# A nanobody on the helical face of ClpS

The binder covers a mostly helical surface of ClpS, the ATP-dependent Clp protease adapter protein, here from Nitrospirota. Methionines and other nonpolar side chains share this surface with charged residues and histidines.

Target sequence: MTPLLLPDTRIESREDSQIEQIPLYKIIFLNDDVTTMDFVVKILILVFKREKMTAVRLMLDVHHNGSAVVDVMPLEQAEFRQQQTHSMARKAGYPLRCIIEPA

Starting nanobody (VHH, 114 residues): QVQLVETGGGLVQPGGSLRLSCTASGFTGSIYLATWYRQAPGKQRELVAVIMGDEGDTNYTDSVRGRFTISRDNTKNMVYLQMNSLKPEDTAVYYCNVNATKSWGQGTQVTVSS

Computed backbone of the complex, before any changes:
Amino acid sequence: MTPLLLPDTRIESREDSQIEQIPLYKIIFLNDDVTTMDFVVKILILVFKREKMTAVRLMLDVHHNGSAVVDVMPLEQAEFRQQQTHSMARKAGYPLRCIIEPA
Amino acid sequence: QVQLVETGGGLVQPGGSLRLSCTASGFTGSIYLATWYRQAPGKQRELVAVIMGDEGDTNYTDSVRGRFTISRDNTKNMVYLQMNSLKPEDTAVYYCNVNATKSWGQGTQVTVSS
């Protein structure tokens, strides 16, 4: 049994008609006063597969602006990553939140 | 409140070197995150180099990787940027930041010109 592979959520030219009809959602990280900067970077790398410099830049955007869009993907994938983020944060004792909005 | 003072900028020929310094004061504890940004005329401020965490992990934007080195000295609350093999494209005002503070210094001008 092969586990379900999530498709690349970015638009690809080979399936333009189907991809263009798939609604995309922003994942937005919210700043808080407890979650460490190191933990935010870790989540961005491990859950959202961001390269390290990008993860640091996004973390700084969250800190400076109160929130930042960290990725865009179809709703079910966004909900999966949100749950993964919240689960890892709560296990580590952090109140980190991310929200999902239509792109 | 955090105060940041950048020094060490100047006019240098392509291929030259400069060492920037950042003095940080007005905070408690150590520098666990230090950054250098730069802003060229007419452009937005961009993150250039980061040193982060107790072990001092460093990261750089691609255009400076291998040429610039960020470091810090927590006994003096100083941050440094060693800039080697400078190019005209490196011309900018350079700003440091520590611990993601909202405060900014005046920056230090680096000009790389023939």

All structures and binding effects here are computational estimates that experiments would have to confirm. Residues are numbered sequentially along each chain, not by an antibody scheme. Each mutant is made from the baseline, the best design so far, and compared with it.

## CDR2 and the target's helices

The binder's M52 rests against the target's M37 and D38. By the best estimate, does M52I strengthen, weaken or preserve binding?

Result: It weakens it, by this estimate. Isoleucine only grazes the target's D38 and V41 and gives up M37. Its branched side chain probably cannot match the reach of a flexible methionine.

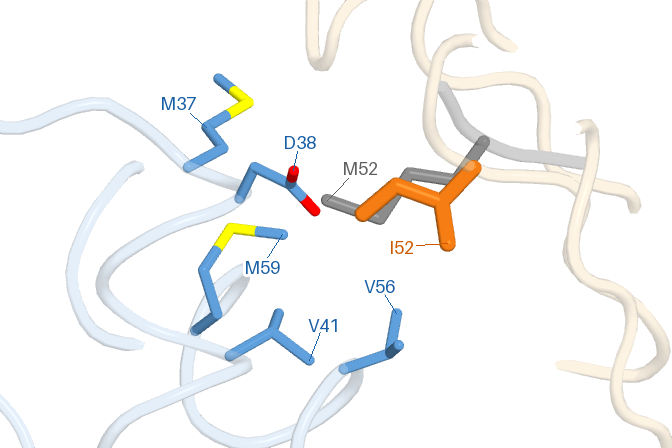
M52I near the target's M37, D38 and V41, with the old side chain gray, the new one orange and target residues blue. In every panel, a dashed line is a polar contact in that particular model; only those that persist from model to model count as bonds in the text.

The binder's V50 packs against the target's M53 and V56, while T101 in CDR3 brushes the target's H64. Is the V50I/T101N mutant predicted to bind more strongly?

Result: No, it appears to bind more weakly. I50 trades V56 for R57, and N101 still only brushes H64. The pose shifts, bringing new contacts that include a salt bridge from the binder's K102 to the target's D33, but framework residue L47 leaves M53 and L60, and M52 leaves M37. That lost packing may be the cost, though neither mutation can be singled out.

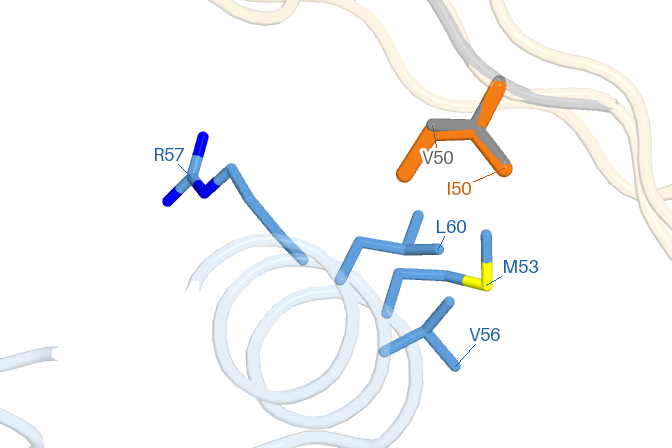
V50I near the target's M53, V56 and R57, with the old binder laid onto the new pose.

How would M52K, again replacing the methionine that lies against M37 and D38, change the interaction?

Result: It is predicted to weaken it greatly, and no reliable pose emerges. Lysine is long and flexible too, but its charge is probably unwelcome among the target's nonpolar side chains, even with D38 nearby.

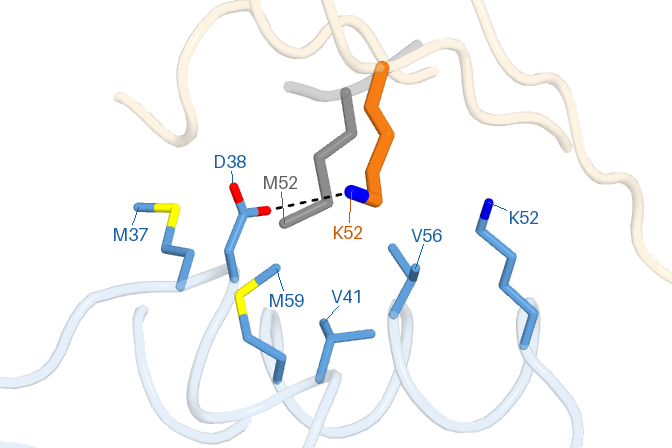
M52K with the target's M37, D38, V41 and V56.

The binder's E55 has no lasting contact with the target. What is the effect of E55N?

Result: Neutral: predicted binding is about the same. Asparagine makes no lasting contact either, so the charge here seems to matter little.

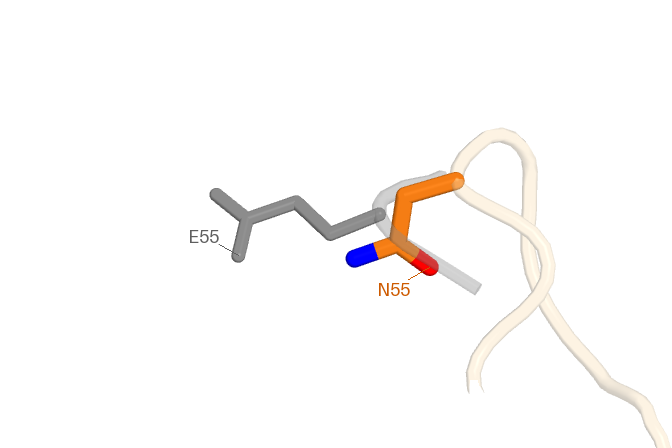
E55N, with no target residue close enough to draw.

The binder's N59 lies against the target's K52. Does N59Q bring about stronger binding than the baseline's?

Result: No, computed binding roughly matches the baseline. The longer amide touches the target's M53 as well as K52, with no evident benefit.

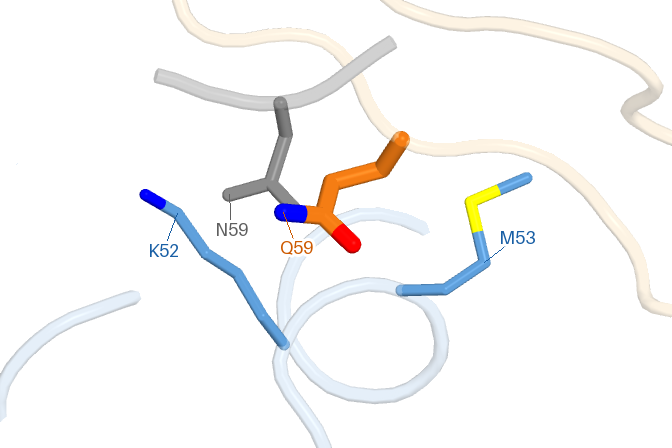
N59Q beside the target's K52 and M53.

The binder's D57 forms a salt bridge with the target's K52, while M52 covers M37 and D38. Is the M52N/D57Q mutant worse at binding than the baseline?

Result: Yes, far worse in the prediction, with no dependable pose. Shortening a nonpolar side chain to a polar one and removing a charge pair could both hurt, and this mutant cannot separate them.

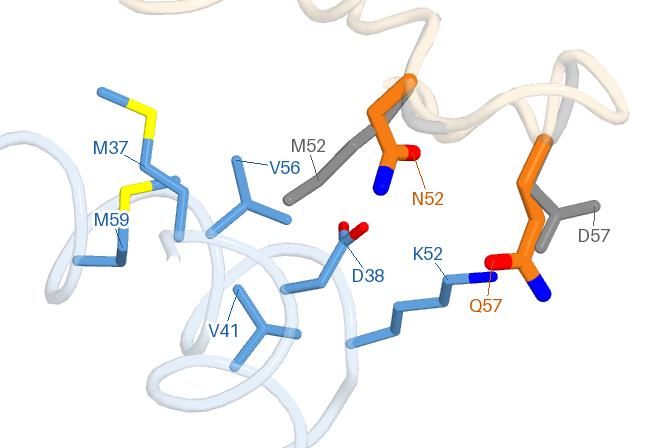
M52N and D57Q near the target's M37, D38 and K52, with the mutant laid onto the earlier design's pose.

## CDR3 and other contacts around the site

The binder's T101 makes only glancing contact with the target's H64. Is T101H estimated to strengthen, weaken or preserve binding?

Result: It preserves it, by this estimate. Histidine touches H64 just as lightly, suggesting a peripheral position.

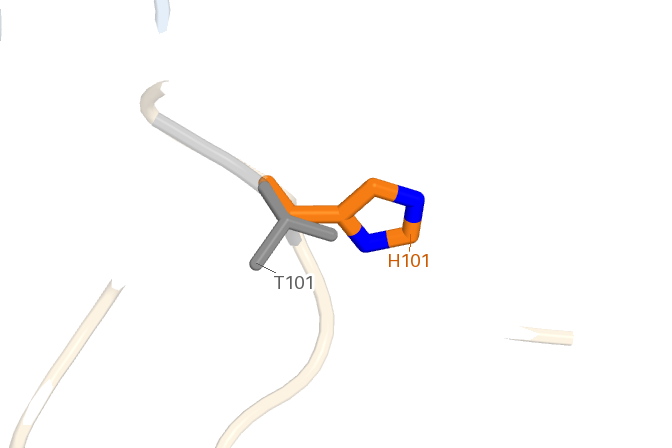
T101H, with no target residue near enough to be shown.

The binder's A100 packs against the target's M37 and H63, and its backbone hydrogen-bonds to H63. Is the A100G mutant predicted to bind more strongly?

Result: No, it appears comparable. Glycine loses the packing, and the binder's L47 leaves L60, but the backbone now bonds to both H63 and H64. The main chain may matter more here than the methyl group.

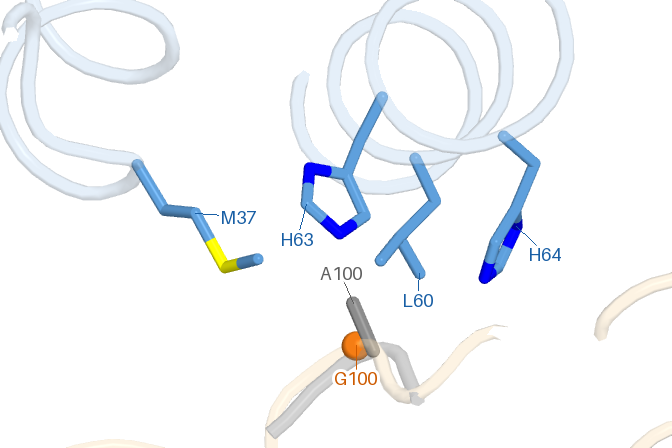
A100G among the target's M37, L60, H63 and H64.

Next door, the binder's N99 just reaches the target's M37. How would N99Y change the interaction?

Result: It would weaken it, according to the model. Tyrosine only skims M37 and H63, while A100 loses its M37 packing and its backbone bond to H63. The bulky ring probably displaces the loop.

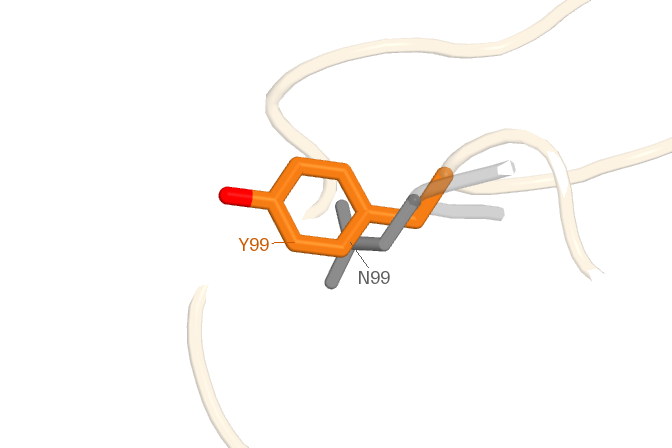
N99Y, with no target residue within drawing range.

In CDR1, the binder's Y32 lightly touches the target's M37. What effect does Y32F have?

Result: Neutral: modelled binding is essentially unaltered. Phenylalanine keeps the same faint contact, so the hydroxyl seems dispensable.

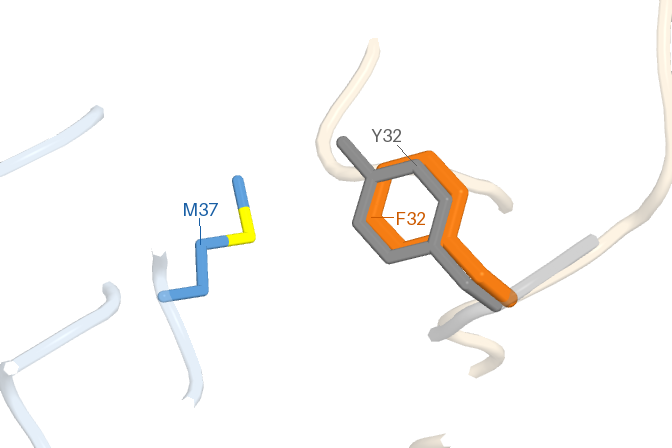
Y32F near the target's M37.

A100 sits against M37 and H63, with its backbone bonded to the latter. Does A100Q give stronger binding than the baseline?

Result: No, predicted binding weakens sharply, and the model cannot place the binder with confidence. Glutamine may be too long for a spot where the backbone comes so close to the target.

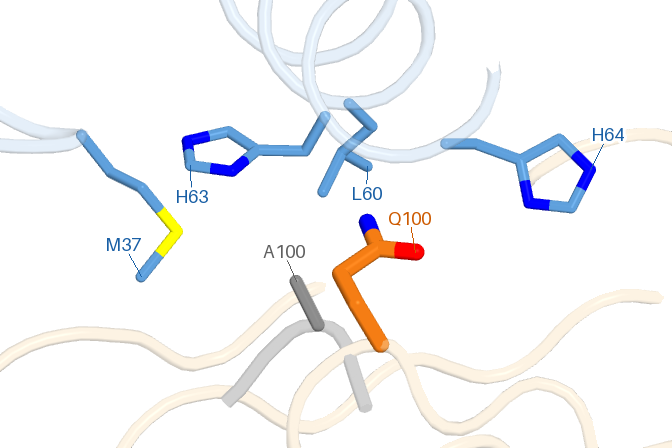
A100Q with the target's M37, L60, H63 and H64.

Back in CDR2, D57 pairs with the target's K52. Is D57Q, on its own, worse at binding than the baseline?

Result: Yes, it is predicted to be worse. Glutamine merely brushes the target's K52 and M53, while the binder's M52 loses M37 and N59 loses K52. The salt bridge may help seat this loop. The drop is smaller than with M52N/D57Q, which suggests that M52N adds harm of its own.

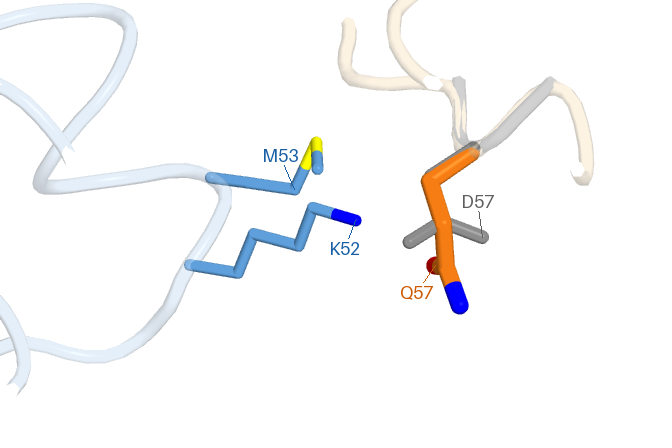
D57Q beside the target's K52 and M53, with the old binder laid onto the new pose.

A100D puts a charge where alanine meets M37 and H63. Is it expected to strengthen, weaken or preserve binding?

Result: It preserves it, by this estimate. Aspartate packs against the target's L60 and H63 and hydrogen-bonds to H63 and H64. These gains may offset the loss of L47's contact with L60 and of the D57 salt bridge. With glycine, alanine and aspartate tolerated but not glutamine, length seems to be the limit here.

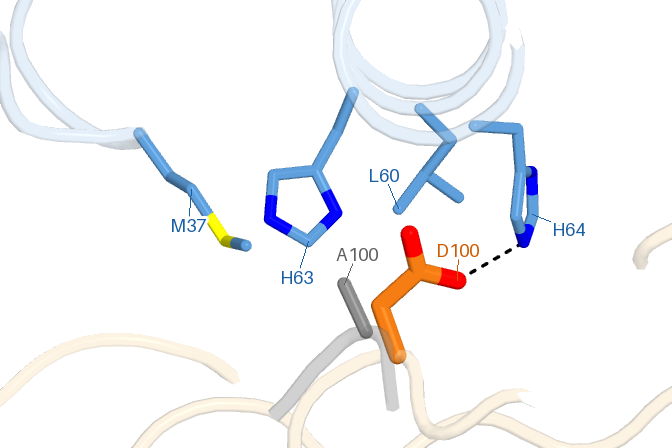
A100D next to the target's L60, H63 and H64.

## CDR1 and CDR2 around the target's M37 and D38

The binder's L33 in CDR1 only grazes the target's M37, M59 and L60. Is the L33F mutant predicted to bind more strongly?

Result: Yes, it appears to bind more strongly, and L33F joins the baseline. Phenylalanine packs against all of these and V56, although the binder's L47 loses R57 and L60. The ring likely fills nonpolar space that leucine leaves open.

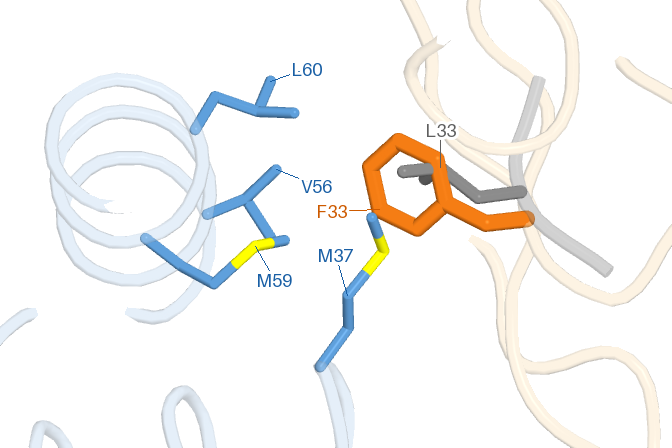
L33F among the target's M37, V56, M59 and L60.

The binder's G53 in CDR2 is in faint contact with the target's D38. How would G53P change the interaction?

Result: It is predicted to strengthen it, and G53P is carried forward. Proline packs against M37, and the binder's D54 now lies against D38 and makes a backbone hydrogen bond to it, despite their like charges. F33 loses V56 and A100 loses M37. Proline's rigidity may hold the loop in a shape that suits this helix.

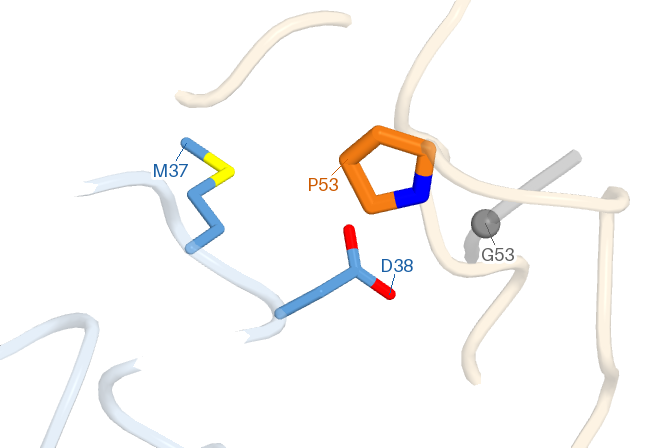
G53P beside the target's M37 and D38.

F33 now packs against M37, M59 and L60, while D54 is bonded through its backbone to D38, acid beside acid. What is the effect of F33Y together with D54A?

Result: Unfavourable: computed binding suffers badly. Y33 hydrogen-bonds to D38 but loses L60, and A54 has no stable contact. Elsewhere, the D57 salt bridge appears, while V50 leaves M53 and M52 leaves D38. The hydroxyl may pull the ring out of place, or the loop may miss its hold on D38; the two mutations cannot be told apart.

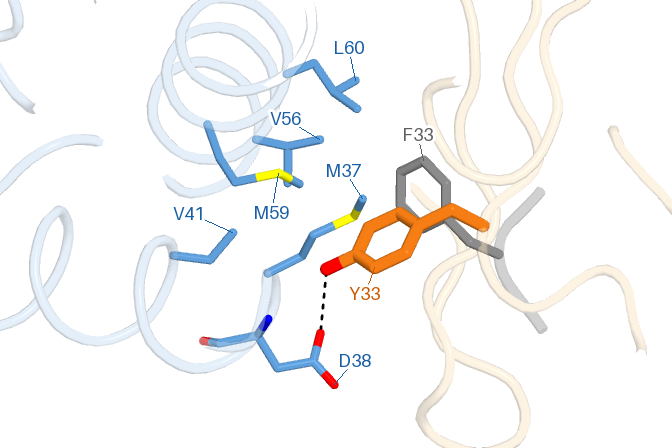
F33Y with the target's M37, D38, M59 and L60.

Does F33W, enlarging the ring that meets M37, M59 and L60, bring about stronger binding than the baseline's?

Result: No, predicted binding is far weaker. Tryptophan keeps M37 and M59 and gains V56, but loses L60. In CDR2, P53 leaves M37, M52 leaves D38, and D54 loses its backbone bond. The larger ring probably pushes that loop away.

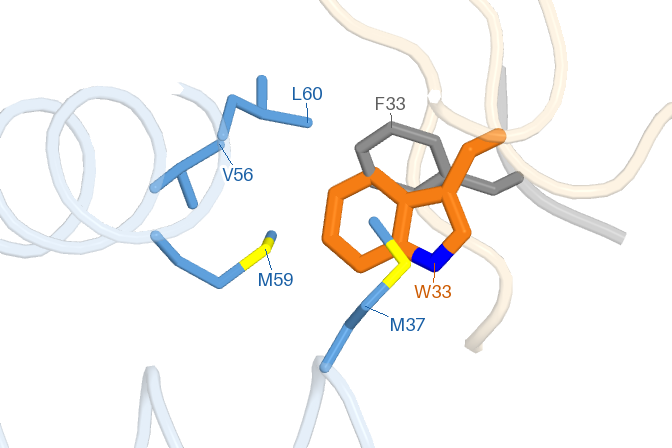
F33W among the target's M37, V56, M59 and L60.

D54 still sits against the like-charged D38, and the binder's N59 now touches the target's K52 and M53. Is the D54T/N59I mutant worse at binding than the baseline?

Result: No, it is predicted to be better, and both mutations are kept. T54 retains the packing and backbone bond to D38, adds a side-chain hydrogen bond and removes the charge repulsion. I59 offers a nonpolar surface to M53 and the hydrocarbon stem of K52. Either or both could explain the gain.

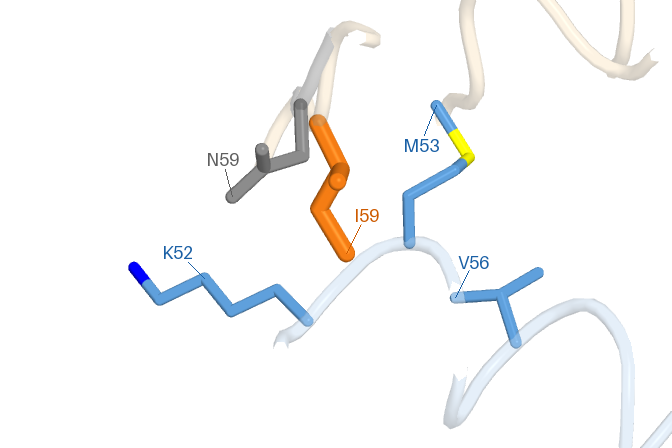
N59I beside the target's K52, M53 and V56.

## What this target wants from a binder

The best design combines L33F, G53P, D54T and N59I. It is predicted to bind far better than the start, with a confidently modelled interface.

Final sequence: QVQLVETGGGLVQPGGSLRLSCTASGFTGSIYFATWYRQAPGKQRELVAVIMPTEGDTIYTDSVRGRFTISRDNTKNMVYLQMNSLKPEDTAVYYCNVNATKSWGQGTQVTVSS

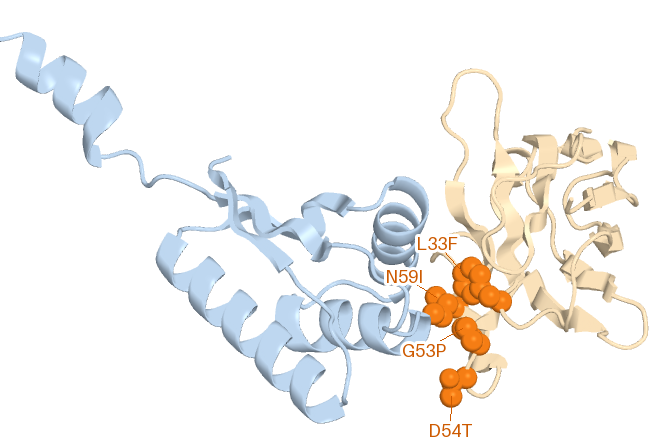
The whole final complex, with the target pale blue, the binder pale orange and the side chains that differ from the start as orange spheres.

The predictions favor nonpolar packing of the right size. Phenylalanine at binder position 33 covers the target's M37, M59 and L60, and proline at 53 also meets M37. Position 52 prefers methionine, which ends up against D38 and V41. The binder's L47, V50 and I59 cover the stretch formed by the target's K52, M53, V56 and R57.

At the polar edges, the models favor a neutral hydrogen-bond donor such as T54 facing D38, though its gain is seen only together with I59. Position 100 calls for a short residue that can bond to H63 or H64. Aspartate does better than glutamine at 57, although its salt bridge is not among the final contacts. Positions 32, 55 and 101 tolerate the substitutions tried.

The predictions argue against branched, polar or charged replacements for M52, tryptophan at 33, tyrosine at 33 combined with alanine at 54, a bulky ring at 99 and glutamine at 100. Several of these losses extend to neighbouring residues, so a new contact is best judged alongside the ones it displaces.